User: The target is Cupin 2, a conserved barrel domain protein from Actinomycetes, possibly just one domain of it: MPTTPMKSLHELGQELVTRAHEASSGRAAATLNADHRSLKQLVLALRAGSALSEHENPGQATLQLLSGTATVSTAEMTWHGSAGDYLVIPDRKHDLRAVSDAVVMLTFVKDANRPEPPAAADLRSDT

The starting binder is this nanobody: DVQLQASGGGSVQAGGSLRLSCVASQNLSDLFYIGWYRQVPGSQRERVALIYFGLIFLAGSVEGRFTISRDNAKNSIYLQMNNLKPEDSAVYYCRATFRSPYWGQGTQVTVSS

Folding the sequences together gives this model.
């Protein structure tokens, strides 16, 4: 635990990029704000060409692109972003793909009234 | 392909506890979206608990009573269910997302009053 409350997202991002290059998944993450009931945050690094595969949001979500370039895609749209860009992530399935080495901050708010995702009832997923 | 084996279901009196386990065939450290869902007949699956990287999300109806955790050394995901209520009765499924969502087979939890 750092001795000060202030963190350098720049320095953290650089460390995470190094870890992403070492990881088989091509990604590395660190939580910033995991202890709050509602507000949760993490920083994620992806090496160029790596991705978070299609998934749903855990709650209402935003993305801040801290360094590099990346895309966010749904079935209908693709957003291309660079450092300094901000996106309210659609409440639907999406992926995140790094074009260059990229660092993002993801922020989530727990939605007490969030409906269940549509049933992804592919019971063959265990084969 | 990710294979998931869920276990730990059973019958218990209201107020009791159960611990569900799910063993993954792949290294859990590569999986970023890991959770437990439940379903009663005639209803959609409800997300009960989720680990998203290092962040934990719990459904409001189970907050304070259920705990999700994982043990990467055992490739296992757990759902500790305390103070169980009849409305917690359901088939419980573990889920992991790698390239696509993968589901374990269900394990029945039955809570009697």

How does it sit?

Expert: Every structure and outcome here is computed, not measured. Numbering runs sequentially along each chain, with no antibody scheme.

The binder's CDR2 lays Y52, F53, L55 and F57 on a largely hydrophobic surface formed by the target's strand residues L42, L44, L106 and F108 and loop residue P58. In CDR1, F32 and Y33 rest against target H55. At the edges, binder R95 and E63 form salt bridges with target E56 and K110, respectively.

User: What does the step Y52W+F57Y do?

Expert: Binder Y52 packs against target L42, H55, P58, L106 and F108 and hydrogen-bonds to H55, while F57 lies on target K40, P58 and F108. The pair scores far below the start, and no reliable pose emerges. The larger side chains may not fit, though neither swap can be blamed alone.

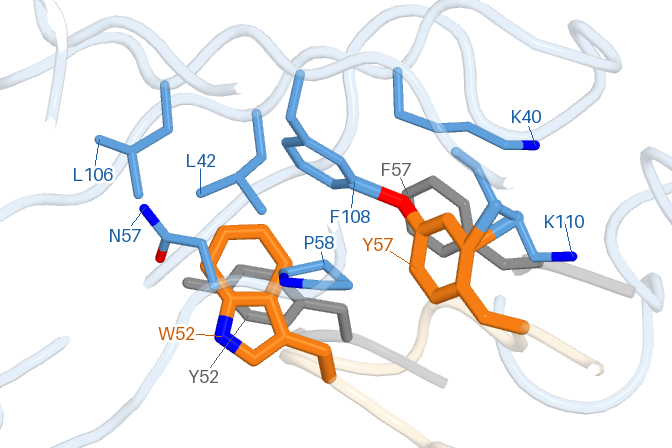
Y52W+F57Y near target L42, P58 and F108, with old side chains gray, new ones orange and target residues blue. The close-ups each come from a single predicted structure, whose polar contacts are dashed; the text follows the consensus of the predictions, so the two can differ.

User: And I34L+T97I?

Expert: Binder I34 has no lasting target contact, and T97 in CDR3 only grazes target E54. The modelled interaction gets stronger, making this the best design so far. The pose shifts and I97 packs against target H55, while L34 stays out of contact. That added packing may explain the gain, despite binder R95 now sitting near the like-charged target K93, but the swaps are not separated.

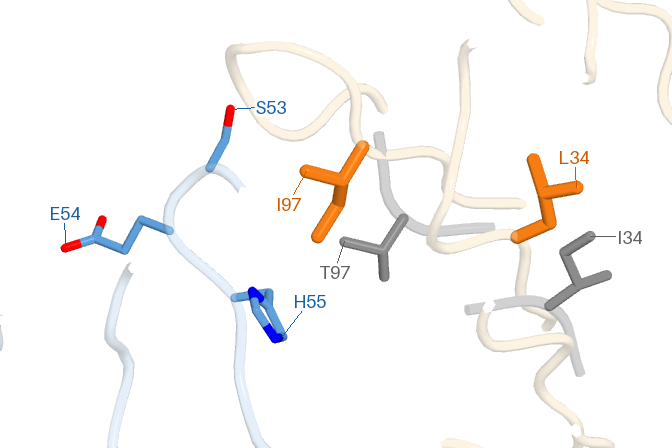
I34L+T97I with target S53, E54 and H55.

User: What about F32V on that design?

Expert: The binder's F32 ring touches target R27, L52 and H55. The swap is predicted to weaken binding greatly. Valine keeps only R27, the pose moves, and CDR3 rearranges its backbone hydrogen bonds. Valine is probably too short to bridge the three residues.

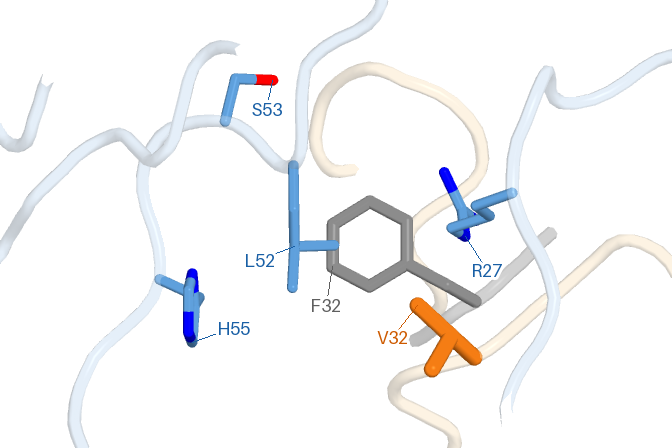
F32V with target R27, L52 and H55.

User: How does L55Y+F98S fare?

Expert: Binder L55 nestles among target T31, A34, K40, L42 and F108, and F98 makes a backbone hydrogen bond to target S53. The pair is disfavored by the calculation. S98 keeps that bond. Y55 gains hydrogen bonds to target L32, N33 and Q41 but leaves F108, and binder I56 switches its backbone bond from target K40 to D35. The new polar contacts may not repay the disturbed fit.

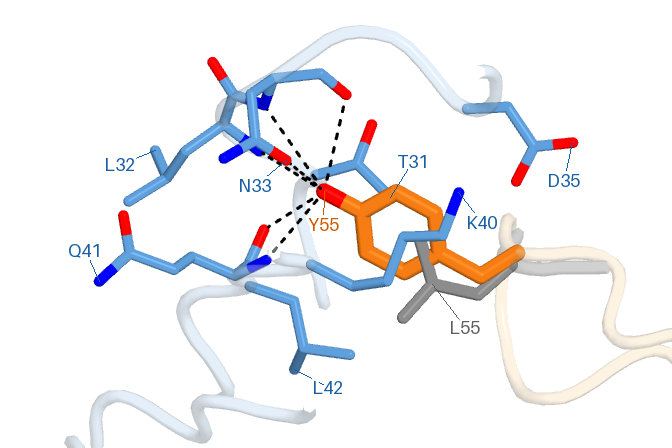
L55Y with target T31, N33, Q41 and L42, the old binder laid onto the new pose.

User: What happens with G54R?

Expert: This CDR2 glycine just brushes target T31 and A34. The result is a large predicted loss, with no dependable pose. Arginine may lack room, or the loop may need glycine's backbone freedom.

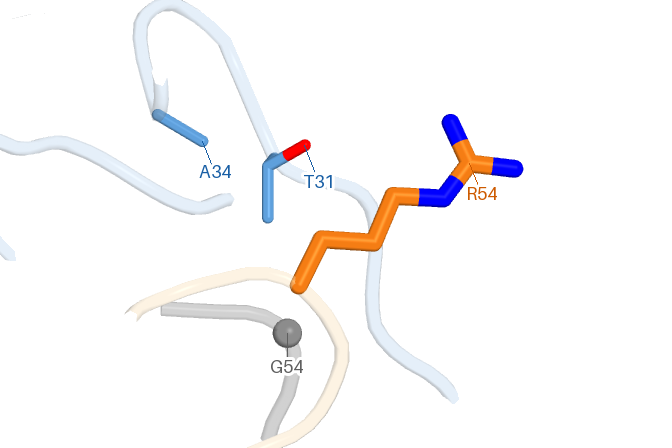
G54R near target T31 and A34, the variant laid onto the earlier design's pose.

User: And Y52E+L58I?

Expert: Binder Y52 sits against target L42, H55, P58 and F108, whereas L58 hardly touches target K110. This scores far below the best design so far, and the binder cannot be placed with confidence. Burying a carboxylate among hydrophobic residues is a plausible cause, though L58I may contribute.

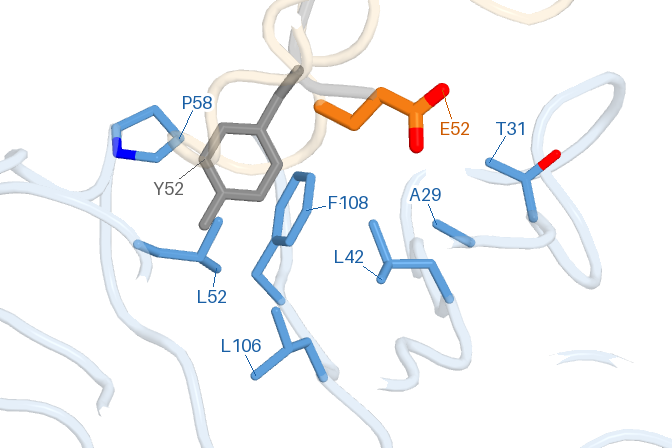
Y52E with target L42, P58, L106 and F108.

User: What does F57L do by itself?

Expert: Binder F57 spans target K40, P58 and F108. With leucine, the modelled interaction gets much weaker. L57 touches F108 and K110 but loses K40 and P58. The binder also loses I56's backbone bond to K40, Y52's packing on H55 and R47's bond to the backbone of N57. The flat ring seems to seat the whole loop, so hydrophobicity alone is not enough.

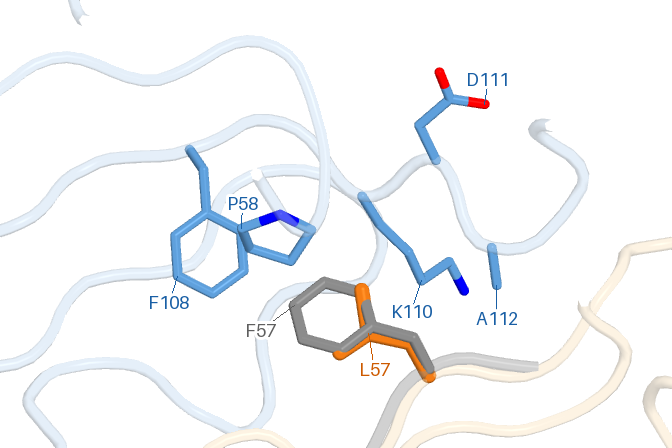
F57L with target P58, F108 and K110, the old binder laid onto the new pose.

User: How about Y52F+R99K?

Expert: Besides packing, binder Y52 hydrogen-bonds to target H55, and R99 bonds through its backbone to target S53. The prediction is essentially unchanged, so neither swap is kept. The pose shifts, and F52 loses the hydrogen bond but retains the packing and adds target L106. K99 keeps the backbone bond. The ring appears to matter more than the hydroxyl.

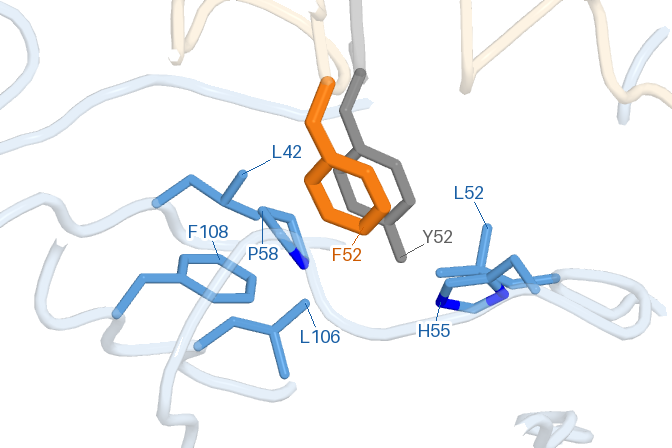
Y52F with target L42, H55, L106 and F108.

User: And F57Q+F98L?

Expert: Binder F57 covers target K40, P58 and F108, and F98 has its backbone bond to target S53. The calculation strongly disfavors the pair. In a shifted pose, Q57 only skims target P58, K110 and D111, and L98 skims R27 and S53. Bonds from binder D30 to target S24 and from I56 to K40 disappear. Given F57L, losing the ring at 57 could account for much of this.

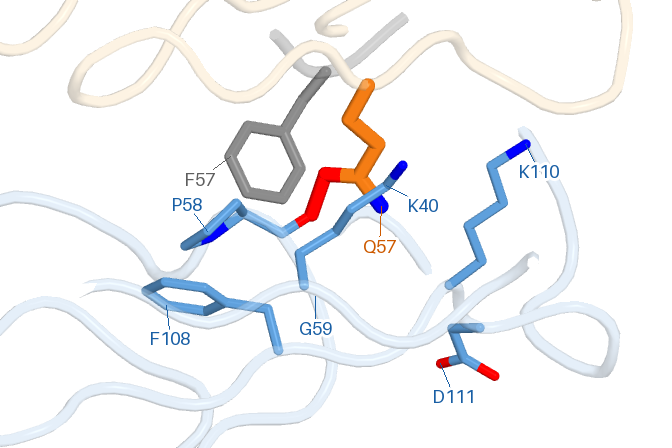
F57Q with target K40, P58, F108 and K110.

User: What comes of P101D?

Expert: This CDR3 proline has no steady contact with the target. The swap is predicted to strengthen binding and is carried forward. D101 packs against target R124, near the chain's end, and forms a salt bridge with it, although binder R47 loses its bond to target N57. The charge pairing may help, as might freeing the backbone from proline.

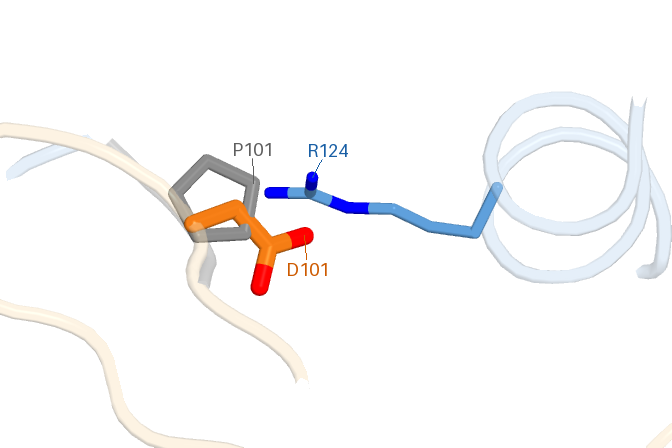
P101D with target R124, the old binder laid onto the new pose.

User: What about G54Q?

Expert: Binder G54 lightly touches target T31 and A34. Glutamine scores below the best design so far. It merely grazes T31, and binder F98 loses its backbone bond to target S53. As with arginine, a long side chain may unsettle the loop while adding little.

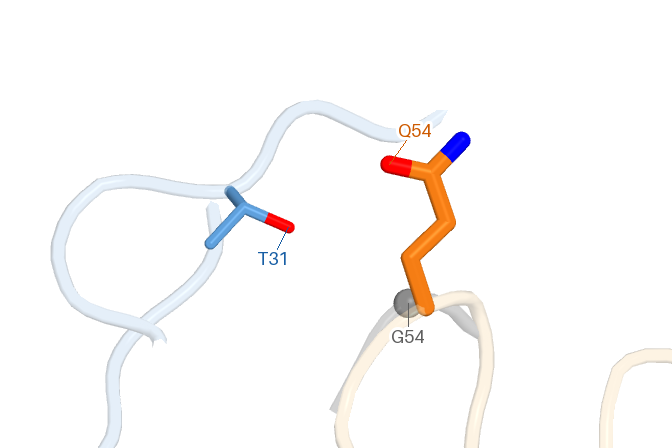
G54Q with target T31.

User: And L31A+F98E?

Expert: Binder L31 makes no regular target contact, and F98 holds target S53 through its backbone. Together they bring a predicted gain, and both join the best design so far. A31 remains out of contact, E98 keeps the bond, and binder F32 stops packing on target R27. These contacts do not explain the improvement or show which swap is responsible.

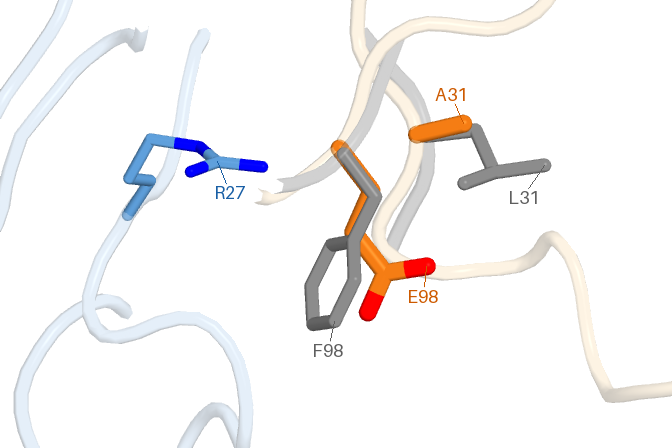
L31A+F98E with target R27.

User: What does F53D+I97T do?

Expert: Binder F53 fills a patch of target A29, L42, L44 and L52, and I97 leans on target H55. The modelled interaction becomes far weaker. D53 forms a salt bridge with target R27 but abandons the patch, while T97 only brushes S53 and E54. One charge pair apparently cannot replace the packing lost at both positions.

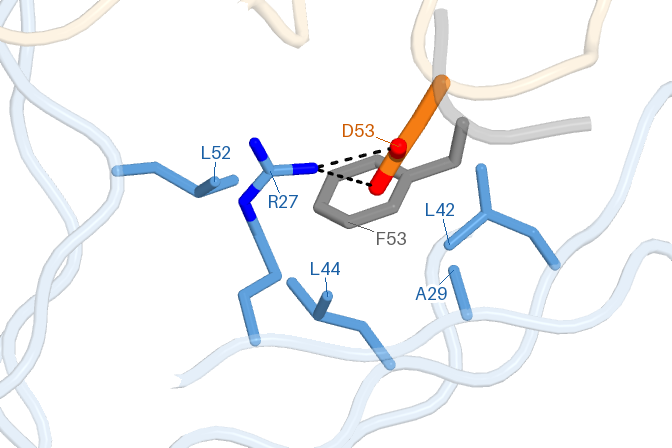
F53D with target R27, A29, L42, L44 and L52.

User: How does D30K turn out?

Expert: Binder D30 hydrogen-bonds to target S24, touches S25 and makes a backbone bond to R27. The swap is predicted to weaken binding. K30 touches both serines and keeps the backbone bond, but the S24 hydrogen bond is gone. That loss, and perhaps a positive charge near R27, would explain it.

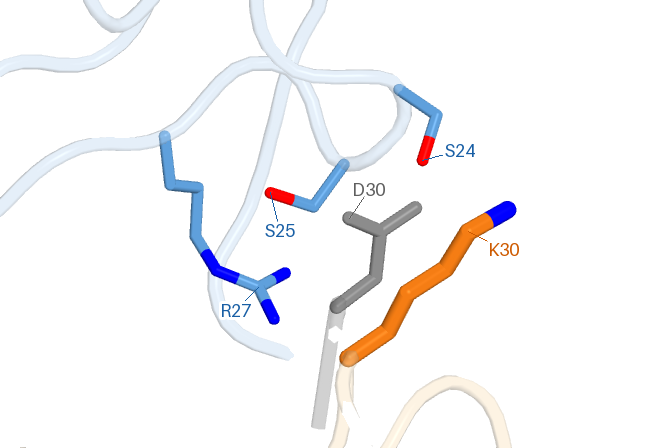
D30K with target S24, S25 and R27.

User: And Y52R+F53R?

Expert: Between them, these binder rings cover target A29, L42, L44, L52, H55, P58 and F108. The predicted loss is large, and no credible pose is found. Two positive charges probably suit this greasy surface poorly, especially with target R27 nearby.

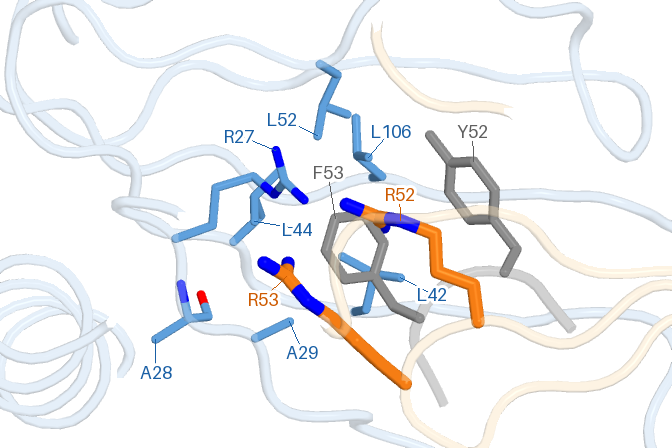
Y52R+F53R near target R27, L42, L44 and L52, the variant laid onto the earlier design's pose.

User: What about F57G+R95Y?

Expert: Binder F57 now rests on target K40, P58, F108 and K110. R95 pairs with target E56, though it also lies near K93. The step is heavily disfavored by the calculation. Neither new residue holds a steady contact, binder Y52 loses its grip on target H55, and I56 loses K40. A few contacts appear elsewhere, including binder Y37 with target E56, but they evidently cannot offset removing both ring and salt bridge.

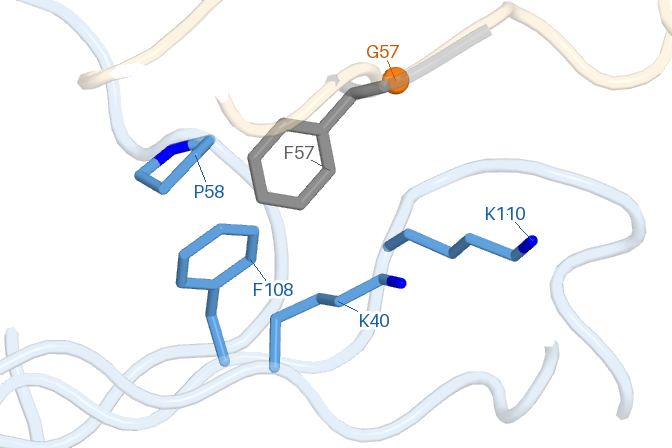
F57G with target K40, P58, F108 and K110.

User: What does Y52F do alone?

Expert: Binder Y52 still packs on target L42, H55, P58 and F108, with its hydrogen bond to H55. The swap scores about level with the best design so far, which keeps its tyrosine. F52 again gives up the bond and picks up target L106, suggesting that the hydroxyl is dispensable.

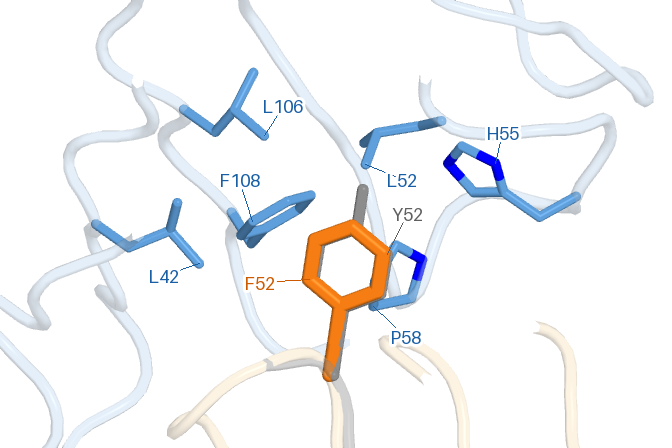
Y52F with target L42, H55, P58 and L106.

User: And L55F+L58Y?

Expert: Binder L55 contacts target T31, K40, L42 and F108, and L58 makes a backbone bond to target K110. The modelled interaction gets weaker. F55 trades F108 for Q41, and Y58 has no stable contact. The binder also loses R47's packing on P58, Y52's on L42 and I56's bond to K40. As with tyrosine, a ring at 55 may displace the loop, though both were paired with other swaps.

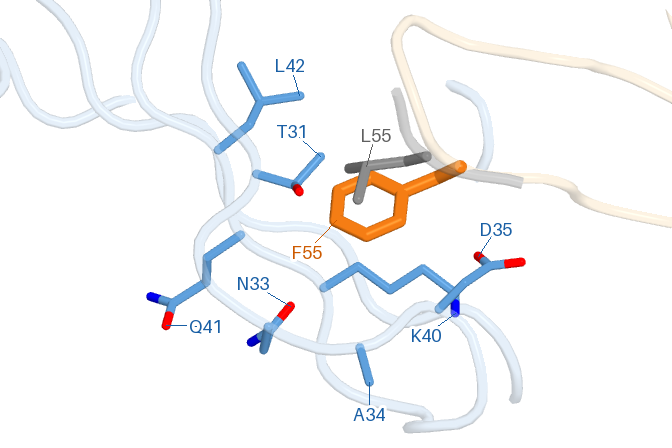
L55F with target T31, K40, Q41 and L42.

User: Which design comes out best overall?

Expert: The one carrying L31A+I34L+T97I+F98E+P101D, which scores far above the start and has a confidently predicted interface: DVQLQASGGGSVQAGGSLRLSCVASQNLSDAFYLGWYRQVPGSQRERVALIYFGLIFLAGSVEGRFTISRDNAKNSIYLQMNNLKPEDSAVYYCRAIERSDYWGQGTQVTVSS

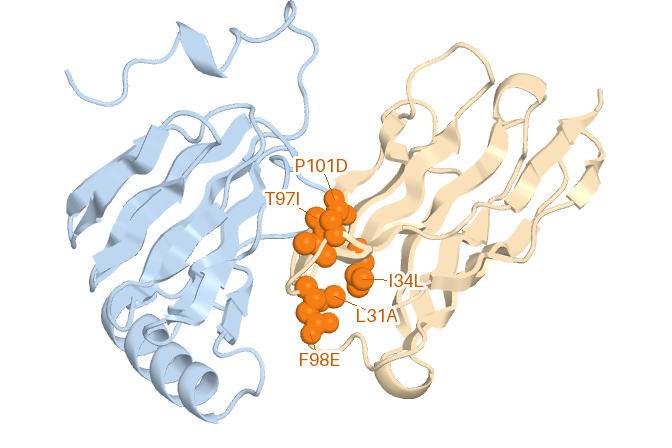
The whole final complex, with the target pale blue, the binder pale orange and side chains that differ from the start as orange spheres.

User: What does this target want from a binder?

Expert: The predictions favor an intact hydrophobic CDR2. That means F or Y at binder position 52, phenylalanine at 53 over target A29, L42, L44 and L52, and phenylalanine at 57 over target K40, P58 and F108. Glycine is preferred at 54 and probably leucine at 55. The backbone bond from binder I56 to target K40 often vanishes in disfavored designs.

Around target H55, they favor binder F32 and probably a hydrophobic residue such as isoleucine at 97. At the rim, they favor aspartate at binder 30 and 101, although D101's salt bridge with target R124 is not among the final model's contacts. Glutamate at binder 98 is favored only as part of a pair.

They disfavor charges in the hydrophobic core, replacing the rings at binder 32 or 57 with smaller side chains, and adding bulk at 54 or, less certainly, 55.